# Which mutations help a nanobody against the ribonuclease P protein component?

The target is the ribonuclease P protein component from Schleiferiaceae, and the binder is a nanobody.

Target sequence: MGAGSSPAPGTLVDSTFNSVADFRLPKSQILKKKAVFDALFADGKSAVFFPIKILWLENQPFGVAFIAPRRAFKKAHDRNRIKRLLREGYRLHKNLLDLHNKNIAVLFIYIGKKMPLWAEIDEAFKKMVQELPSKIEETQI
Starting nanobody, the first working design: QVQLQESGGGLVQAGGSLRLSCAASGSNVDYSRMGWYRQAPGKQREFVAISIVYFTYSAGSVKGRFTISRDNAKNTVYLQMNSLEPEDTAVYYCNVQIDTTQYWGQGTQVTVSA

A model of the two together, with the target as the first chain:
Amino acid sequence: MGAGSSPAPGTLVDSTFNSVADFRLPKSQILKKKAVFDALFADGKSAVFFPIKILWLENQPFGVAFIAPRRAFKKAHDRNRIKRLLREGYRLHKNLLDLHNKNIAVLFIYIGKKMPLWAEIDEAFKKMVQELPSKIEETQI
Amino acid sequence: QVQLQESGGGLVQAGGSLRLSCAASGSNVDYSRMGWYRQAPGKQREFVAISIVYFTYSAGSVKGRFTISRDNAKNTVYLQMNSLEPEDTAVYYCNVQIDTTQYWGQGTQVTVSA
């Protein structure tokens, strides 16, 4: 139990893939620099996987951030819950998204009108896994 | 294809206000990134503000003075520009990004006199 191959507390076992994967999101991978946010909002590309809008900018050290807009959700605990759900969605799908192995800054923005259900977040990330790699490779026309 | 029609530019005295509008047609823009950029003579185009549904973000140079808003029923984004300074003089461009494709308006001149 405590020794051997059993998952440690806080580590998820993804039975869908029958493997033990690293689902952690280290603090070093969280975007914090204002300059990177400025560049993302000024020059970043975007796509919608409702209820999530994703912005990204290549040629940046890898980093992710999660946003719940104050205008839609006045209470801080609601915004923190939304950010936690987005973070969990990223953590659980990160290995298939494979963004952390790229030089890319990525921002996940909740754009729904109501508090999300986990299932809605999970489904949006599943669609990202299928569709986002081709959108990142897409050139501007 | 998306067409953008900008309006609201003009000449204003320092300390004054203007409201820019940009109406989009030809596609659904409900979840698009809509925003404003500006270019002063001899300078590169610079970011001013964006709106993504309920989320907004403004450049530090205009934060607190300029407010972006949108009306999805009219497919229109607005820039309320208060406490204008001569340094705000520029051509202001509307930008809409749908998926990975960007669309630009032709620009509207804003001139702020001392």

Structures and binding outcomes alike were computed, with each label resting on how good the predicted interface looked, and nothing was measured. Residues are numbered sequentially along each chain.

## 1. Serine 32 to asparagine, isoleucine 52 to phenylalanine

This variant was annotated as strongly affinity-lowering, a prediction that left the working design unchanged. In that design, binder Ser32 (CDR1) only grazed target Lys53, while binder Ile52 (CDR2) packed against target Lys53 and Leu55. With both mutations in, the model could not place either residue reliably. Phenylalanine is much bulkier than isoleucine and may not fit there, though the pair was never separated.

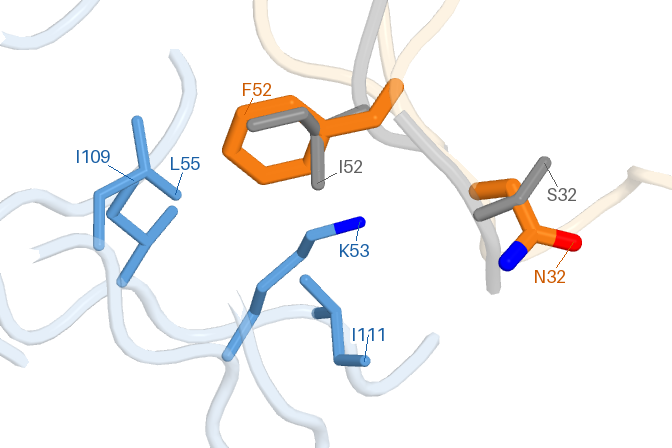
Isoleucine 52 to phenylalanine and serine 32 to asparagine, with the old side chains in gray, the new ones in orange and target residues Lys53, Leu55, Ile109 and Ile111 in blue. These views use one predicted model apiece and draw its polar contacts as dashes; the text counts only contacts that most of the models share.

## 2. Isoleucine 52 to leucine, tyrosine 54 to leucine

For this pair, the predicted change in binding was a large decrease, so the working design stayed as it was. Both residues sit in CDR2. Binder Ile52 had packed on target Lys53 and Leu55, and binder Tyr54 on target Ala72 and Lys113. Neither leucine was positioned with confidence. One possible reason is that leucine at 54 has no aromatic ring to lay against the target, but the change at 52 may matter as much.

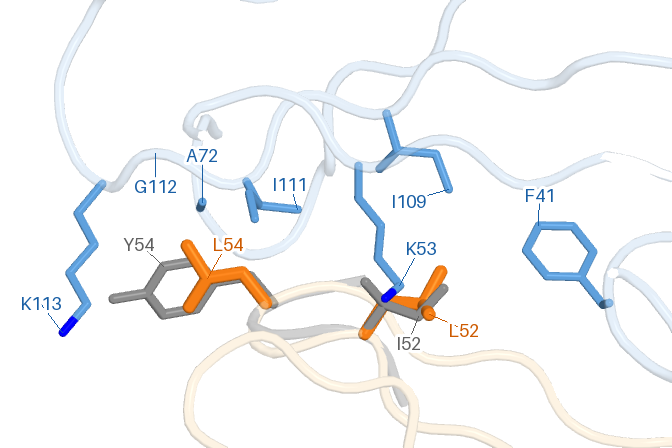
Tyrosine 54 to leucine and isoleucine 52 to leucine, with target residues Phe41, Lys53, Ala72, Ile109, Ile111, Gly112 and Lys113.

## 3. Tyrosine 31 to phenylalanine, phenylalanine 55 to tyrosine

Compared with the working design, this variant was predicted to give roughly equivalent binding, and it was not carried forward. Phe31 in CDR1 kept the packing on target Val48, Phe50 and Ile111, as well as the hydrogen bond from its own backbone to target Lys53. Tyr55 in CDR2 still packed on target Phe41, Ile67, Pro69 and Ile109. Each mutation only adds or removes a hydroxyl on an aromatic ring, which probably explains why so little changed.

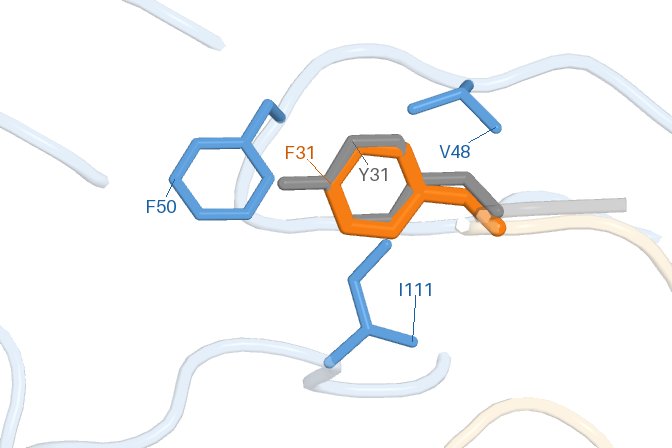
Tyrosine 31 to phenylalanine, with target residues Val48, Phe50 and Ile111.

## 4. Tyrosine 57 to lysine, aspartate 99 to glutamine

Swap in these two and the binder was expected to end up much weaker, so the working design stood. Binder Tyr57 (CDR2) had hydrogen-bonded to target Asp38 and packed on target Phe41. Binder Asp99 (CDR3) had formed a salt bridge with target Lys135. Neither replacement gave a trustworthy placement. Together the mutations add a positive charge and remove a negative one, which may suit a lysine-rich surface poorly.

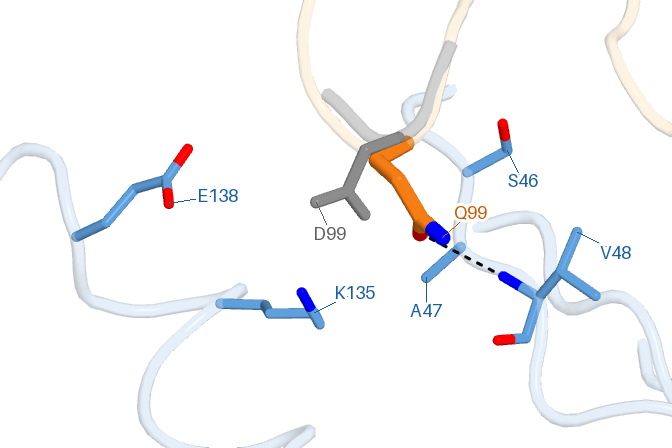
Aspartate 99 to glutamine, with target residues Ser46, Ala47, Val48, Lys135 and Glu138.

## 5. Tyrosine 31 to glycine, phenylalanine 55 to methionine

This variant was annotated as strongly affinity-lowering by the predictions, and the working design remained in place. Binder Tyr31 had been packing on target Val48, Phe50 and Ile111, and binder Phe55 on target Phe41, Ile67, Pro69 and Ile109. Both positions lost any dependable pose. Glycine has no side chain to fill the space left by tyrosine, a likely contributor, although methionine 55 could share the blame.

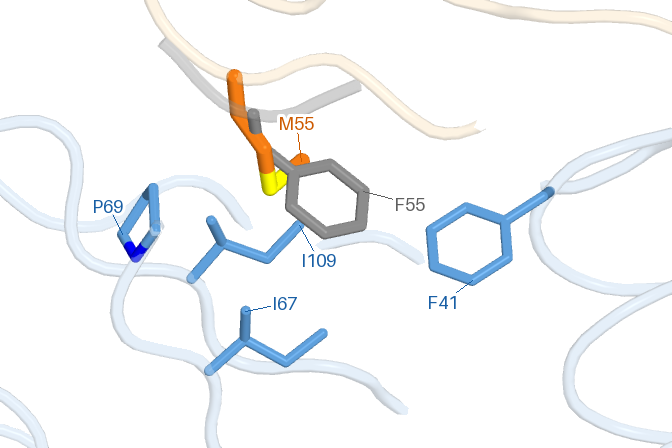
Phenylalanine 55 to methionine, with target residues Phe41, Ile67, Pro69 and Ile109.

## 6. Tyrosine 31 to threonine, valine 53 to isoleucine

Here the predicted change was again a large decrease, and the variant was dropped. Threonine 31 replaced the ring that had packed on target Val48, Phe50 and Ile111. Binder Val53 (CDR2) had packed on that same Ile111, and isoleucine is only slightly larger. The model settled on no clear position for either new residue. Threonine is probably too small to cover what tyrosine covered, but the test does not isolate it.

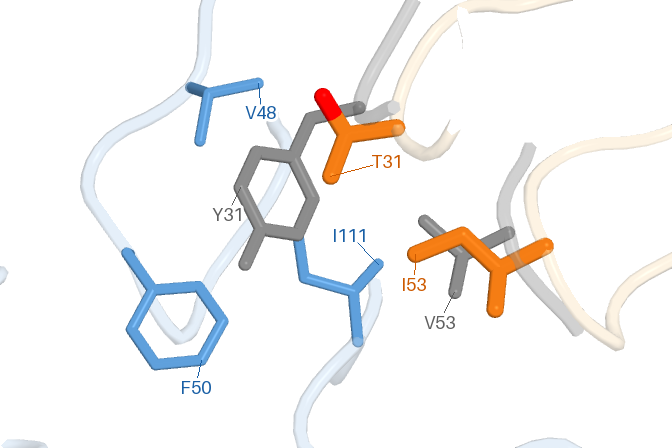
Tyrosine 31 to threonine and valine 53 to isoleucine, with target residues Val48, Phe50 and Ile111.

## 7. Arginine 33 to leucine, glutamine 102 to histidine

Compared with the working design, this pair was predicted to bind about equally well, so it was not adopted. Binder Arg33 (CDR1) had used its side chain to hydrogen-bond to the backbone of target Phe41, Ala42 and Gly44. Leu33 gave that up and packed on target Lys53 and Leu55 instead. Residue 102 (CDR3) went from no steady contact to a light touch on target Gly44. The new greasy packing may have offset the lost hydrogen bonds.

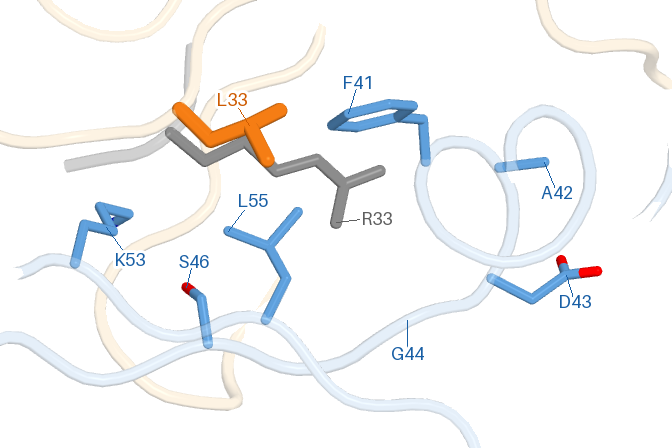
Arginine 33 to leucine, with target residues Phe41, Ala42, Asp43, Gly44, Ser46, Lys53 and Leu55.

## 8. Arginine 33 to alanine, glutamine 97 to arginine

Swap in this pair and the binder was predicted to end up stronger, by a plain margin, so this became the working design. Ala33 merely brushed target Lys53. Arg97 in CDR3, where glutamine had packed on target Lys45, now hydrogen-bonded through its side chain to the backbone of target Phe41, Ala42 and Gly44. These are the same partners Arg33 had used, so the arginine's role appears to have moved from CDR1 to CDR3. Binder Ile52 also gained packing on target Ile109, and binder Tyr54 on target Pro69.

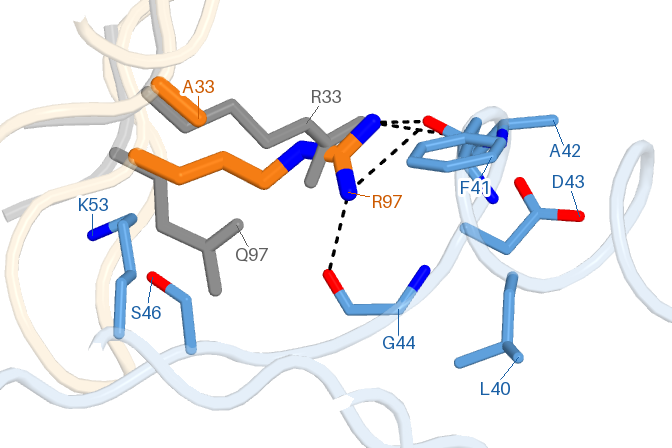
Glutamine 97 to arginine and arginine 33 to alanine, with target residues Leu40, Phe41, Ala42, Asp43, Gly44, Ser46 and Lys53.

## 9. Alanine 33 to leucine, threonine 100 to valine

This variant was annotated as roughly affinity-preserving, again a prediction, and the working design was kept. Leu33 gained packing on target Lys53 and Leu55. Val100 (CDR3) held on to target Trp56 but lost the contact threonine had made with target Thr139. Elsewhere, binder Ile52 and Phe55 both let go of target Ile109, and Arg97 lost its hydrogen bond to the backbone of Ala42. The gains and losses may simply have balanced.

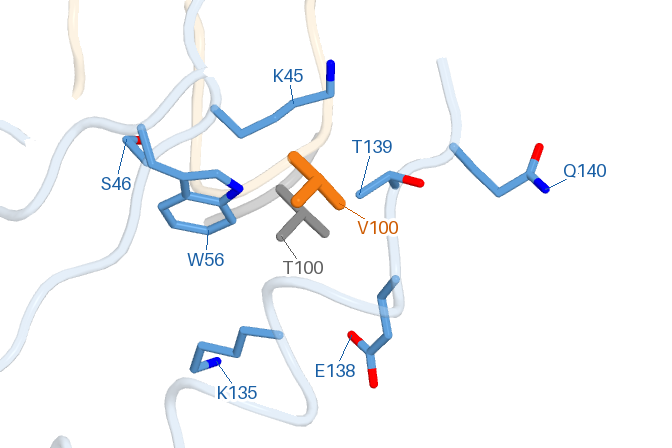
Threonine 100 to valine, with target residues Lys45, Ser46, Trp56, Lys135, Glu138, Thr139 and Gln140.

## 10. Alanine 33 to arginine, tyrosine 57 to arginine

For this double mutation, the predicted change in binding was a large decrease, and nothing was carried forward. Ala33 had made only slight contact with target Lys53. Tyr57 had packed on target Phe37, Asp38 and Phe41 and hydrogen-bonded to Asp38. Neither arginine could be placed convincingly. Two more positive charges, added to a binder that already had Arg97, may be too many beside the target's lysines.

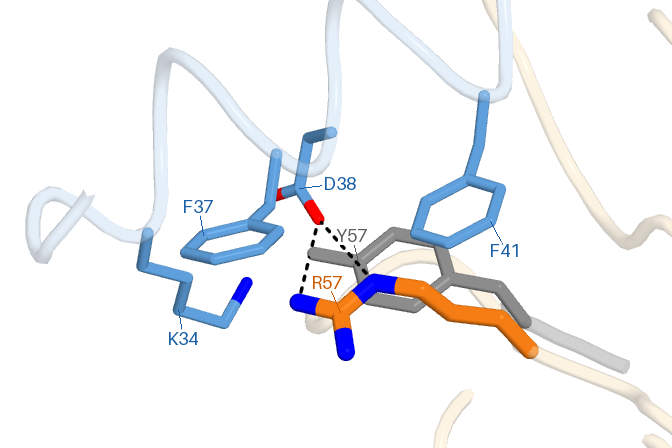
Tyrosine 57 to arginine, with target residues Lys34, Phe37, Asp38 and Phe41.

## 11. Serine 32 to alanine, threonine 100 to tyrosine

Compared with the working design, this variant was predicted to bind far more tightly, and it took over as the working design. Residue 32 grazed target Lys53 both before and after. Residue 100 changed much more: threonine had packed on target Trp56 and Thr139, whereas Tyr100 packed on target Ala47, Trp56, Glu131 and Lys135, hydrogen-bonded to Glu131, and paired backbone to backbone with Ser46. A large aromatic side chain with a hydroxyl plausibly suits this mixed patch. The gain came despite a few lost contacts, including Asp99's backbone hydrogen bond to target Ser46.

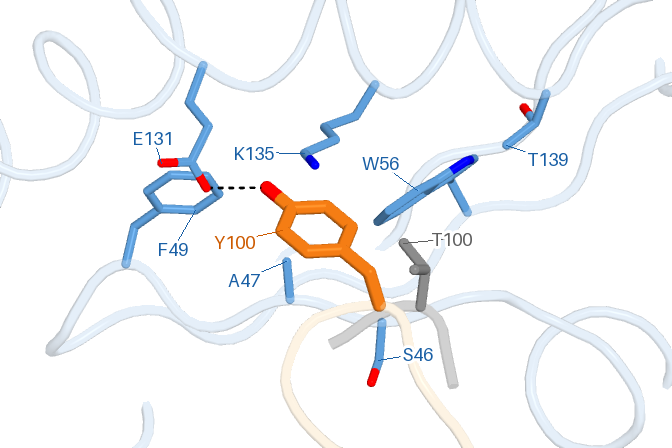
Threonine 100 to tyrosine, with target residues Ser46, Ala47, Phe49, Trp56, Glu131, Lys135 and Thr139.

## 12. Tyrosine 31 to isoleucine, arginine 97 to glutamine

Swap in these two and the binder was expected to be much weaker, so the working design did not change. Ile31 still packed on target Phe50 and Ile111 but lost Val48 and the backbone hydrogen bond to Lys53. Gln97 gave up arginine's hydrogen bonds to the backbone of target Phe41 and Gly44, bonding to Ser46 and Lys53 instead. Tyr100 also lost its backbone pairing with Ser46. Isoleucine lacks tyrosine's flat ring, which may matter here, but the shorter, uncharged glutamine is an equally open suspect.

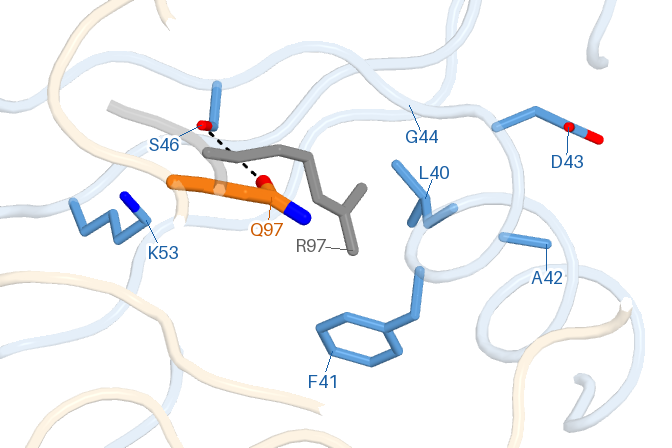
Arginine 97 to glutamine, with target residues Leu40, Phe41, Ala42, Asp43, Gly44, Ser46 and Lys53.

## 13. Tyrosine 54 to phenylalanine, tyrosine 100 to glutamate

This variant was annotated as strongly affinity-lowering, as a prediction, and was set aside. Phe54 kept all of tyrosine's packing on target Pro69, Ala72 and Lys113. Glu100 formed a salt bridge with target Lys135 but lost its contacts with Ser46, Ala47, Trp56 and Glu131. Glutamate has no ring to pack with and would be repelled by Glu131, so position 100 looks the likelier source of the loss, without being proven.

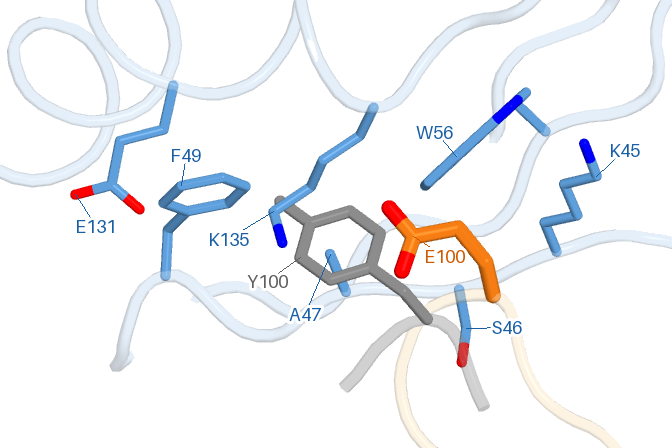
Tyrosine 100 to glutamate, with target residues Lys45, Ser46, Ala47, Phe49, Trp56, Glu131 and Lys135.

## 14. Alanine 33 to phenylalanine, tyrosine 100 to histidine

The predicted change in binding for this pair was a large decrease, leaving the working design as it was. Phe33 picked up packing on target Phe41, Ser46, Lys53, Leu55 and Ile109. His100, however, only skimmed target Lys45, Ser46, Glu138 and Thr139, with none of tyrosine's packing or hydrogen bonds. Histidine's smaller, more polar ring may be a poor substitute, though Phe33 also came with lost contacts at binder Tyr31 and Ile52.

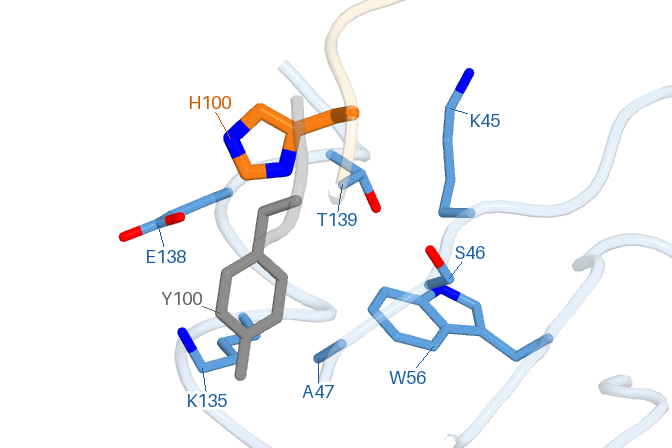
Tyrosine 100 to histidine, with target residues Lys45, Ser46, Ala47, Trp56, Lys135, Glu138 and Thr139.

## 15. Tyrosine 57 to alanine, arginine 97 to lysine

Compared with the working design, this variant was predicted to show about equivalent binding, so it did not replace it. Ala57 kept packing on target Phe41 but lost Asp38, including the hydrogen bond. Lys97 lost the side-chain hydrogen bonds to the backbone of target Phe41 and Gly44, and its own backbone bonded to Ser46. Lysine does preserve the positive charge, but the contacts alone don't explain why these losses cost so little.

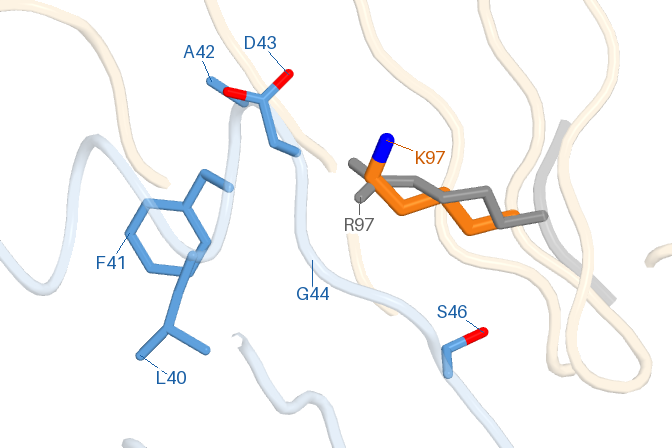
Arginine 97 to lysine, with target residues Leu40, Phe41, Ala42, Asp43, Gly44 and Ser46.

## The best design overall

The best design was the variant from trial 11, predicted to bind far better than the starting nanobody. It carries alanine at 32 and 33, arginine at 97 and tyrosine at 100.

Final nanobody sequence: QVQLQESGGGLVQAGGSLRLSCAASGSNVDYAAMGWYRQAPGKQREFVAISIVYFTYSAGSVKGRFTISRDNAKNTVYLQMNSLEPEDTAVYYCNVRIDYTQYWGQGTQVTVSA

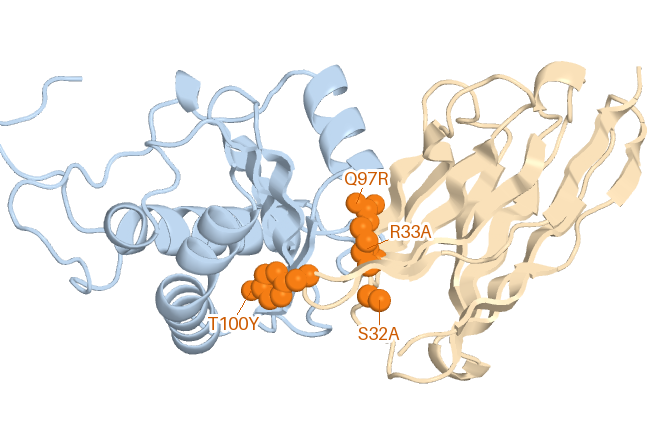
The whole final complex, with the target in pale blue, the binder in pale orange and the side chains that differ from the start as orange spheres.

## What this target wants from a binder

The predictions favor a large aromatic residue at binder position 100, where tyrosine reaches target Ala47, Trp56, Glu131 and Lys135. Threonine and valine were serviceable in earlier designs, but glutamate and histidine both came with large predicted losses.

Position 31 also favors an aromatic ring against target Val48, Phe50 and Ile111. Phenylalanine was tolerated, while glycine, threonine and isoleucine each appeared in a much weaker variant, always with a second mutation.

At 97, arginine can reach the backbone around target Phe41 to Gly44, and lysine looked acceptable. Position 33 is forgiving: alanine and leucine both worked, and arginine served while 97 was glutamine.

In CDR2, the safest reading is to keep isoleucine at 52 and an aromatic residue at 55. An aromatic at 54 looks sensible too, since phenylalanine preserved the contacts there. Position 57 tolerated alanine, but lysine and arginine appeared only in failing pairs, so added positive charge there is best avoided. Most of these mutations were tested in pairs, so the single-position lessons remain tentative.